User: The target is a 2'-5' RNA ligase family protein from Balneolaceae.

Target sequence: MVREALMEKPINEKALVYQFLIVFNLPKWVDKYIVQLKEEFADEFGSFPSRESKPHITIAQFTYWIQDQDTILLLLQNDLYRFKPLQIHLNGYDSFSWNNKVIYIHVDQSEDLQRLRAPFNHIKQLYNYKAEDFFIVKNPHVTIARGLQEDVFEKAKKVYLPRQYRSSFIKSKLKVLRREVIDE

Starting nanobody sequence: QVQLQESGGGLVQAGGSLRLSCAASGRINDRYRVGWYRQAPGKERELVATILGPDFTTYADSVRGRFTIARDNAKNTVYLQMNSLNPEDTAVYYCNALERPRRRRYSDQYWGQGTQVTVSS

Folding the sequences together gives this model.
């Protein structure tokens, strides 16, 4: 039996892709408030896809090769080193229904929050991403419930949108969440 | 589908230079991240350098300042210029291409056959 050279070449294989979410986590008292809202929502309307997820504010989300995550995360960290702690203002309840039906806590716009987009735009352009593969959130928010059926969504809006809530806090660090991409 | 061919390896004295080439059968300039990896006998394969787009590059600490990755769009080829070589750089060098990550569970990934670099003292 003739043996090939002892050096084994790599085998072509597909690279696993994850969805990365760049988020602010929430202070404990805000986290508890949102968790309580999720439980109240579930008690009245039934369970929903985001019930068990930790509350957060998504700033951007994008797909990337998990095997190479250190490269893009280091680039992002280097671009963000100049940002100072910023004030987050939570202000009331709202909803949207453009791609799925969501009830959420509103985050006020600010110049500091808008400036936070520049590093993500830079990465998006550098990697030549299509818009659907790198999404920079224009209207940051704290999700209460998402993926709602139309009838539940309309009823829930009547319950939640009239409510008031205000909170503010400072954030100086972003957190990375990773999850598997689910093929459609 | 992409096929990758490395060339430019060989034997060189310590302190010398070599230029590796990775030629692609398909267009790789804006769809793929191209990387060079190396594997020495008895060691795990390690990332050496990457390039994405026209000039976004990264380097392993062990080669920073000595190696340069660059692309020639006209030739659909990525180069690794290796200067100030030392015996620790002796390895098989592999070219790798990762397709731009889209909203799918997997991206295509391709490897070349490898090219031997041997640095003698």
């Amino acid at each position: 039996m003739v043996r090939e050279a002892l050096m084994e070449k790599p085998i072509n294989e597909k690279a696993l892709v994850y969805q990365f979410l760049i988020v602010f986590n929430l202070p404990k008292w805000v986290d508890k408030y949102i968790v309580q809202l999720k439980e109240e929502f579930a008690d009245e309307f039934g369970s929903f896809p985001s019930r068990e997820s930790k509350p957060h504010i998504t700033i951007a989300q994008f797909t990337y090769w998990i095997q190479d995550q250190d490269t893009i995360l280091l680039l992002l960290q280097n671009d963000l080193y100049r940002f100072k702690p910023l004030q987050i203002h939570l202000n009331g309840y709202d909803s949207f229904s453009w791609n799925n039906k969501v009830i959420y806590i509103h985050v006020d716009q600010s110049e500091d929050l808008q400036r936070l987009r520049a590093p993500f735009n830079h990465i998006k352009q550098l990697y030549n991403y299509k818009a659907e593969d790198f999404f920079i959130v224009k209207n940051p928010h704290v999700t209460i419930a998402r993926g709602l059926q139309e009838d539940v969504f309309e009823k829930a809006k009547k319950v939640y949108l009239p409510r008031q809530y205000r909170s503010s806090f400072i954030k100086s660090k972003l957190k990375v969440l990773r999850r598997e991409v689910i093929d459609e | 589908q992409v096929q990758l061919q490395e060339s430019g390896g060989g034997l060189v004295q310590a302190g010398g230079s070599l230029r590796l080439s990775c030629a692609a059968s398909g267009r790789i300039n804006d769809r793929y991240r191209v990387g060079w990896y190396r594997q020495a006998p008895g060691k795990e394969r390690e990332l050496v350098a990457t390039i994405l787009g026209p000039d976004f590059t990264t380097y392993a600490d062990s080669v920073r300042g000595r190696f340069t990755i660059a692309r020639d769009n006209a030739k659909n080829t990525v180069y690794l210029q290796m200067n100030s070589l030392n015996p620790e750089d002796t390895a098989v060098y592999y070219c790798n291409a990762l397709e731009r990550p889209r909203r799918r569970r997997y991206s295509d990934q391709y490897w070349g056959q490898g090219t031997q670099v041997t640095v003698s003292s």

Model: All structures and binding changes here come from computational predictions of each variant's interface, not from measurements.

User: Numbering each chain sequentially, does Ser107→Ile in the nanobody's CDR3 leave binding intact?

Model: No, it is predicted to impair binding. Isoleucine keeps the backbone hydrogen bond to target Ala15 and adds packing against target Val17 and Trp65. Other contacts form too, but binder Pro101 loses its hydrogen bond to target Thr63, so the larger side chain may shift the loop.

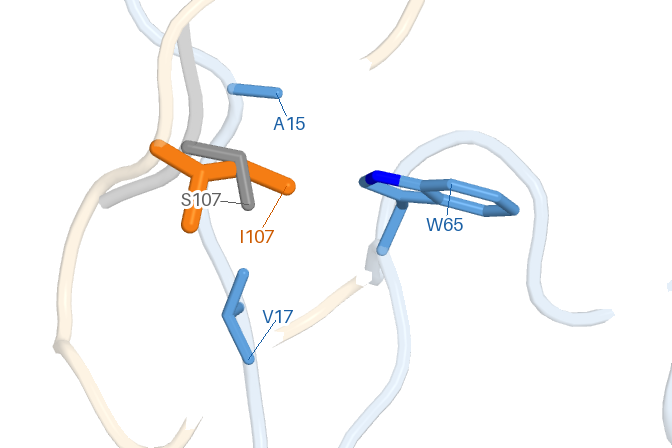
Ser107→Ile, with the old side chain gray, the new one orange, and target Ala15, Val17 and Trp65 blue. Dashes in these pictures mark polar contacts in a single prediction; only those that persist from model to model count as bonds in the text.

User: What's the binding outcome of Glu99→Ala + Arg105→Asn, both in CDR3?

Model: A predicted reduction. Both positions keep their backbone hydrogen bonds, but Asn105 trades arginine's salt bridge to target Glu180 and contact with Leu16 for contacts with target Val181 and Asp183. The lost charge pair may matter, though the two mutations' effects can't be separated.

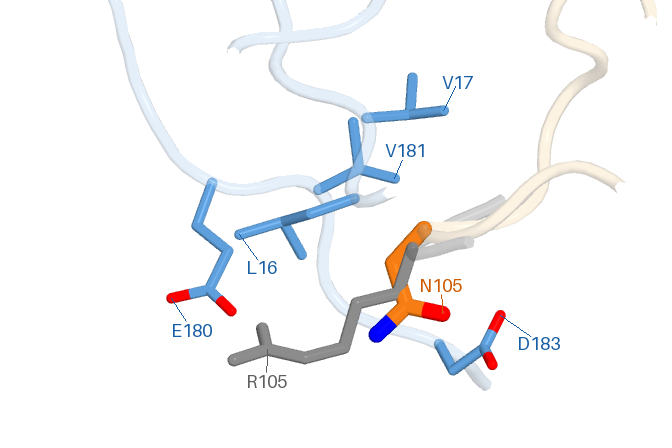
Arg105→Asn beside target Leu16, Val17, Glu180, Val181 and Asp183.

User: What happens to binding in the Arg105→Ile variant?

Model: It likely drops sharply. Isoleucine cannot replace arginine's charge pairing with target Glu180, but the nanobody isn't placed reliably enough to read its new contacts.

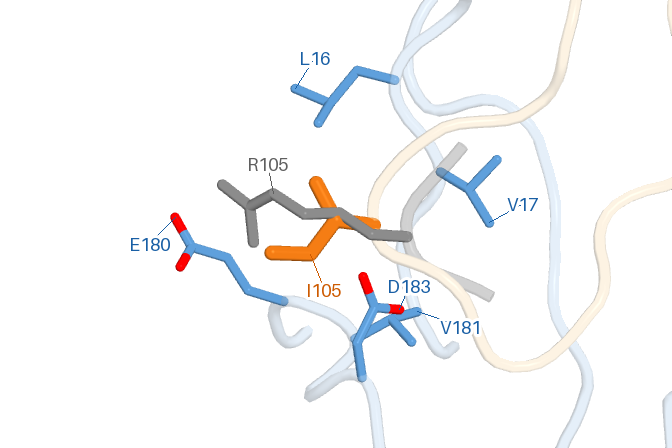
Arg105→Ile with target Leu16, Val17 and Glu180.

User: Does Leu52→Ile in CDR2 preserve binding?

Model: Yes, and it improves predicted binding, so this variant replaces the starting sequence as the template. Both side chains rest against target Tyr127. Isoleucine's branching may fit the ring better, though the contacts show no difference.

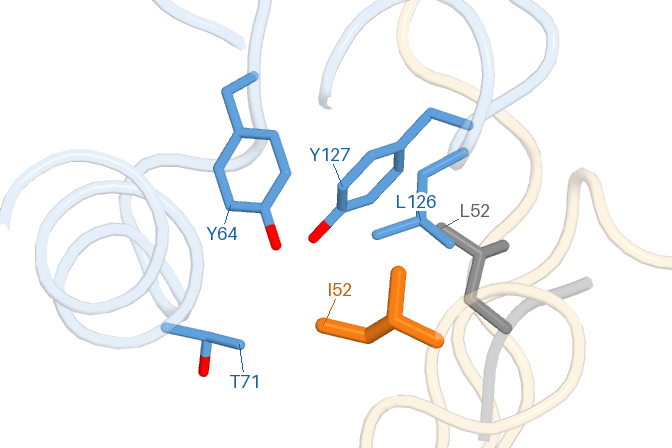
Leu52→Ile among target Tyr64, Thr71, Leu126 and Tyr127.

User: What's the outcome of Arg105→Ile on this template?

Model: A large reduction in predicted binding. Isoleucine keeps the backbone hydrogen bonds to target Val17 and Asp183 and lies against Leu16, but the salt bridge to target Glu180 disappears. Hydrophobic contact seems a poor substitute for positive charge beside this acidic stretch.

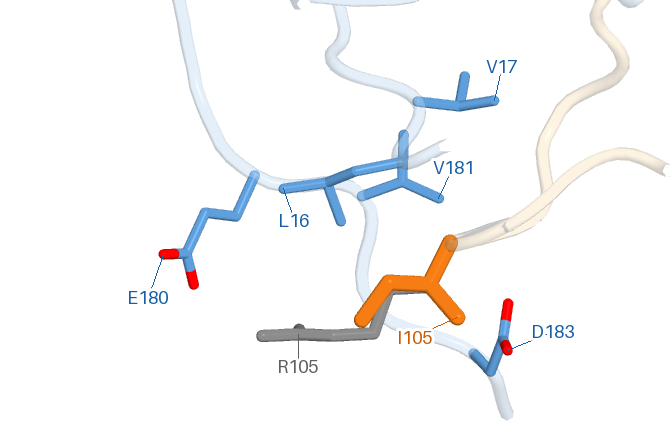
Arg105→Ile near target Leu16, Val17, Glu180 and Asp183.

User: What happens to binding with Gly53→Phe in CDR2?

Model: It likely goes up, and this variant becomes the template. Glycine has no consistent contact, and phenylalanine only grazes target Asn128, which explains little. Replacing a flexible glycine might steady the loop.

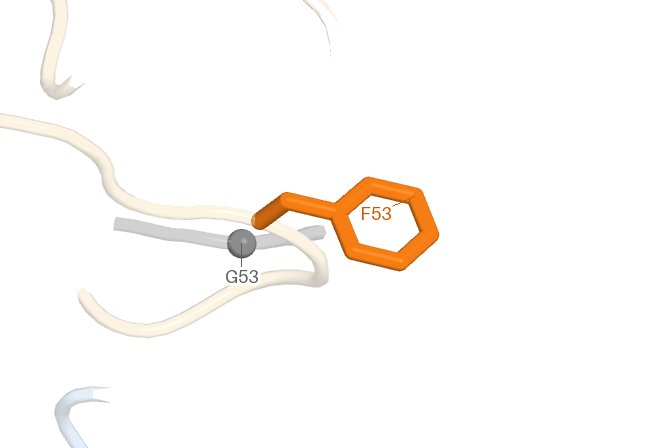
Gly53→Phe, with the old binder laid onto the new pose and no target residue close enough to draw.

User: Does Arg100→Lys in CDR3 leave binding intact?

Model: Yes, essentially untouched in the prediction, and the template keeps arginine. Lysine loses some packing against target Asn128 but still hydrogen-bonds to the backbone of target Tyr127 and Asn128, suggesting that either long, positive donor serves.

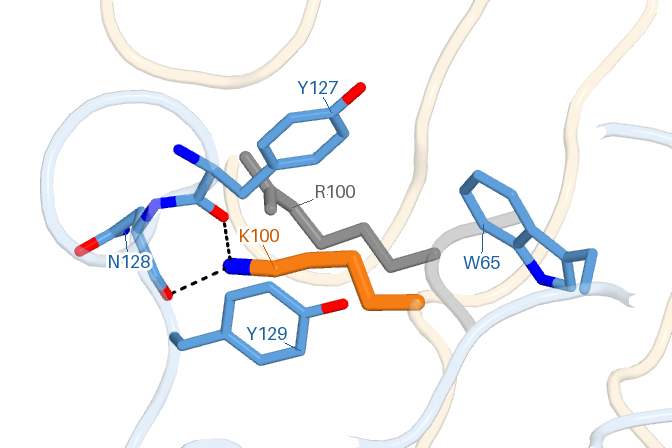
Arg100→Lys with target Trp65, Tyr127, Asn128 and Tyr129.

User: What's the binding outcome of Arg104→Ser + Ser107→Ala in CDR3?

Model: No meaningful shift is predicted, so neither is carried forward. Position 104 only skims the target with either side chain. Ala107 gives up the hydrogen bond that serine makes to target Trp65 in this template, but retains the backbone bond to target Ala15.

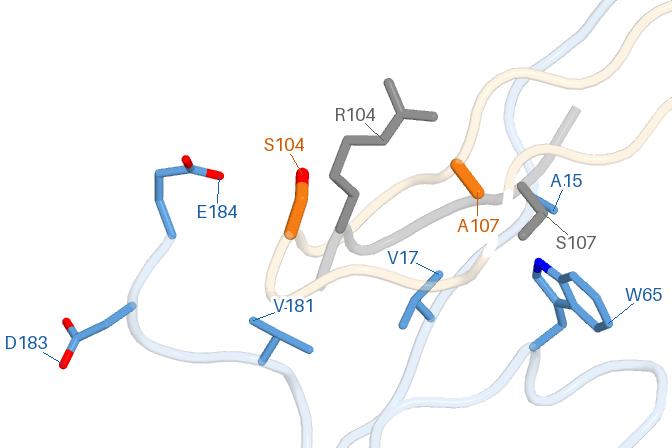
Arg104→Ser + Ser107→Ala with target Ala15, Val17, Trp65, Val181 and Asp183.

User: What happens to binding in the Gln109→Trp variant?

Model: It likely falls steeply. This CDR3 glutamine hydrogen-bonds to the backbone of target Glu13. A bulky indole may not fit where the slender amide does, but the variant's modelled arrangement is too uncertain to tell.

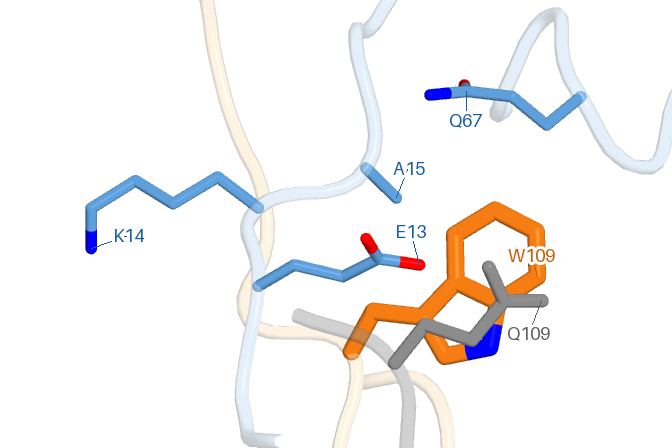
Gln109→Trp beside target Glu13, Lys14, Ala15 and Gln67.

User: Does Ile52→Leu + Arg105→Tyr leave binding intact?

Model: No, it severely impairs predicted binding. Leu52 still meets target Tyr127, but reverses an earlier gain. Tyr105 keeps the backbone bond to target Val17 while losing the salt bridge to Glu180 and the hydrogen bond to Asp183. Both mutations may contribute.

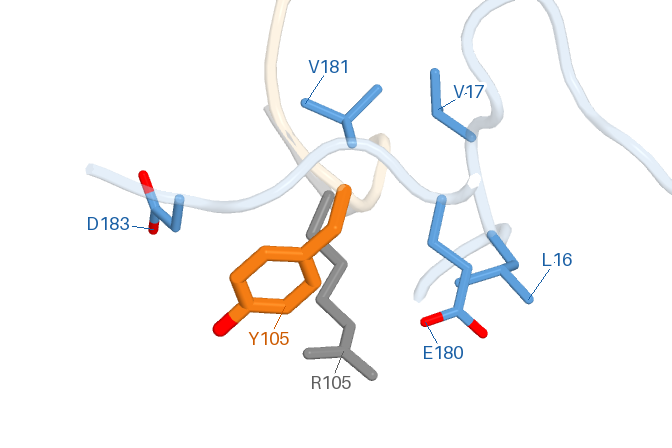
Arg105→Tyr near target Val17, Glu180 and Asp183.

User: What's the outcome of Arg102→Gly + Ser107→Thr in CDR3?

Model: No real change in computed binding, so the template stands. Threonine's hydroxyl preserves serine's bond to target Trp65. Gly102 loses arginine's contact with target Asp133 but gains a backbone bond to target Thr63 as binder Pro101 loses its own, perhaps an even exchange.

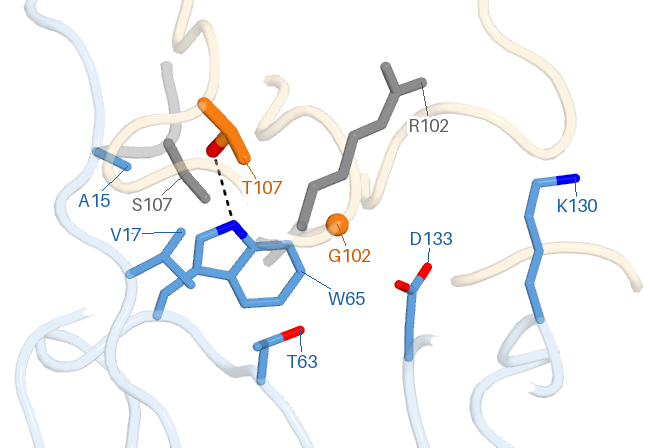
Arg102→Gly + Ser107→Thr with target Ala15, Thr63, Trp65 and Asp133.

User: What happens to binding with Tyr32→Phe + Ser107→Ala?

Model: It likely rises, and both mutations enter the template. Position 32, in CDR1, has no lasting target contact before or after. Ala107 again keeps the backbone bond to target Ala15 and loses the bond to Trp65. These contacts don't explain the gain, and neither mutation appears alone to earn the credit.

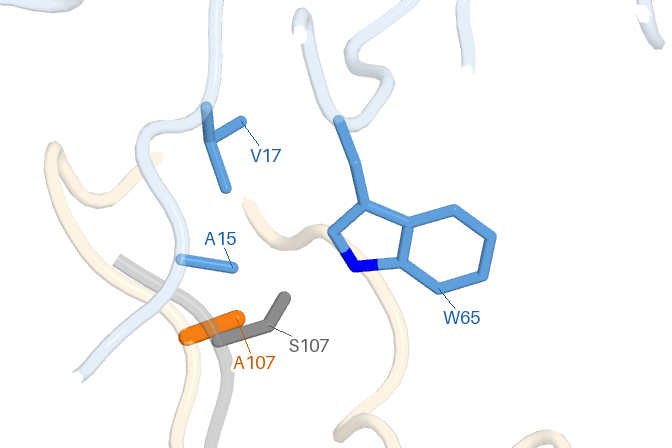
Ser107→Ala beside target Ala15, Val17 and Trp65.

User: Does Arg33→Ile + Asp108→Leu preserve binding?

Model: No, it is expected to weaken binding greatly. In the template, CDR1's Arg33 lies against target Trp65 and pairs with Asp68, while CDR3's Asp108 pairs with target Lys14. Hydrophobic replacements can form neither salt bridge, a plausible cause, although no dependable model of the complex emerges.

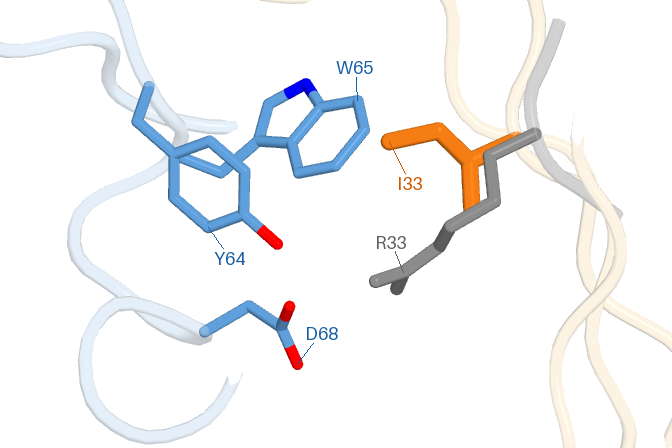
Arg33→Ile, laid onto the earlier design's pose, with target Tyr64, Trp65 and Asp68.

User: What's the binding outcome of Arg100→Ala?

Model: A predicted decrease. Alanine merely brushes target Trp65 and loses arginine's hydrogen bonds to the backbone of target Tyr127 and Asn128. Since lysine keeps those bonds and is tolerated, they are probably what this position contributes.

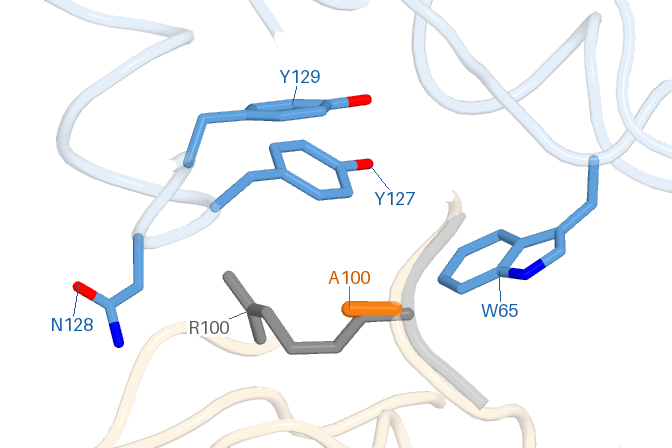
Arg100→Ala with target Trp65, Tyr127 and Asn128.

User: What happens to binding with Leu98→Trp in CDR3?

Model: It likely goes down a long way. Leucine touches target Trp65, and tryptophan also reaches target Ala15, Gln67 and Asp68. However, binder Arg100 loses its bond to target Tyr127 and sits near the like-charged target Lys130, while binder Gln109 loses its bond to target Gln67. The added bulk appears to displace useful neighbors.

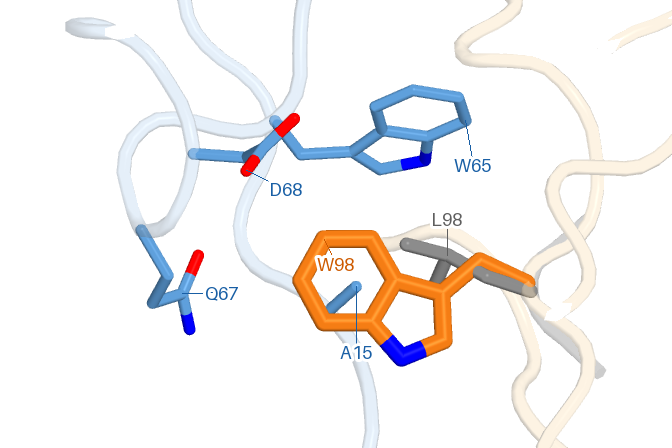
Leu98→Trp among target Ala15, Trp65, Gln67 and Asp68.

User: Does Tyr106→Leu + Tyr110→Asp in CDR3 leave binding intact?

Model: No, modelled binding is much weaker. Leu106 still sits against target Lys14 and Leu16, but Asp110 loses tyrosine's contact with target Asn12. Binder framework residues Arg45 and Tyr94 also leave target Pro10, and binder Gln109 releases target Glu13. Together, the mutations seem to loosen the hold on this whole loop.

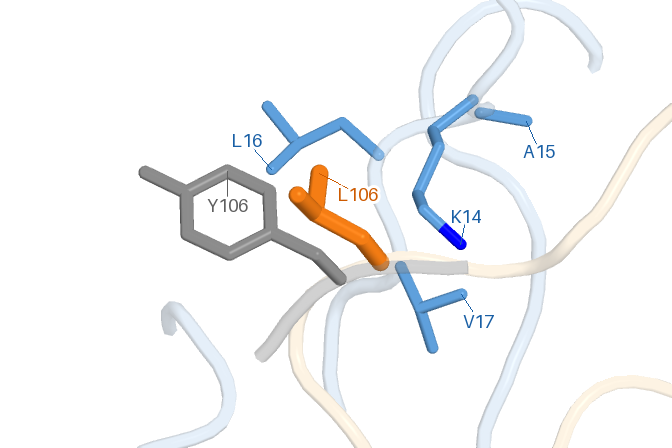
Tyr106→Leu beside target Lys14, Ala15, Leu16 and Val17.

User: What's the outcome of Phe53→Val + Pro54→Ala in CDR2?

Model: A reduction in predicted binding. Phenylalanine's faint contacts with target Leu126, Tyr127 and Asn128 shrink to Leu126 alone, and Ala54 loses proline's packing against target Asn128. Binder Arg100 also loses its bond to target Tyr127. Lost packing or a more flexible loop could be responsible, through either mutation.

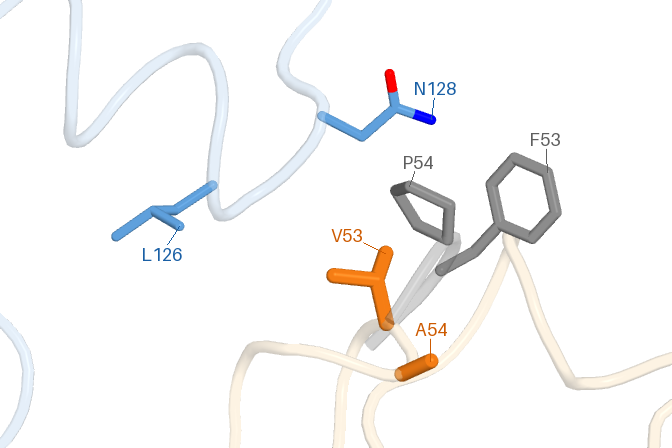
Phe53→Val + Pro54→Ala near target Leu126 and Asn128.

User: Which design comes out best overall?

Model: The template carrying Tyr32→Phe + Leu52→Ile + Gly53→Phe + Ser107→Ala, whose predicted binding is far better than the starting nanobody's and whose interface is confidently modelled.

Its sequence: QVQLQESGGGLVQAGGSLRLSCAASGRINDRFRVGWYRQAPGKERELVATIIFPDFTTYADSVRGRFTIARDNAKNTVYLQMNSLNPEDTAVYYCNALERPRRRRYADQYWGQGTQVTVSS

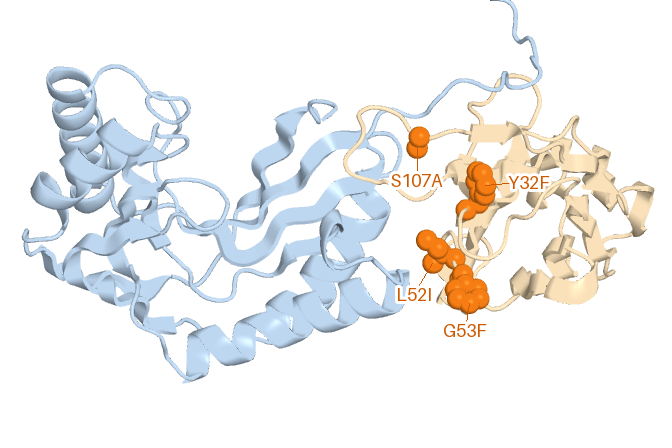
The final complex, with the target pale blue, the binder pale orange and the side chains that differ from the start as orange spheres.

User: What does this target want from a binder?

Model: The predictions favor a CDR3 that pairs backbone to backbone with target Val17 and Ala15 through positions 105 and 107, with Leu98 and Pro101 nestled against target Trp65. They favor arginine at 105, near the target's acidic end, although its Glu180 salt bridge is absent from the final model. Binder position 100 suits a long, positive hydrogen-bond donor, 109 a glutamine, and 107 a small side chain.

Binder Arg33 and Asp108 complement target Asp68 and Lys14, while binder Tyr94, Tyr106, Tyr110 and Trp111 line the target loop from Pro10 to Leu16. In CDR2, the preferred set is Ile52, Phe53, Pro54 and Phe56, nonpolar residues near the target's Leu126 to Asn128 stretch.

The predictions argue against uncharged replacements at binder position 105, alanine at 100, isoleucine at 107, tryptophan at 98 or 109, and removing the charges at 33 and 108 together. Extra packing does not appear to pay when it disrupts existing hydrogen bonds.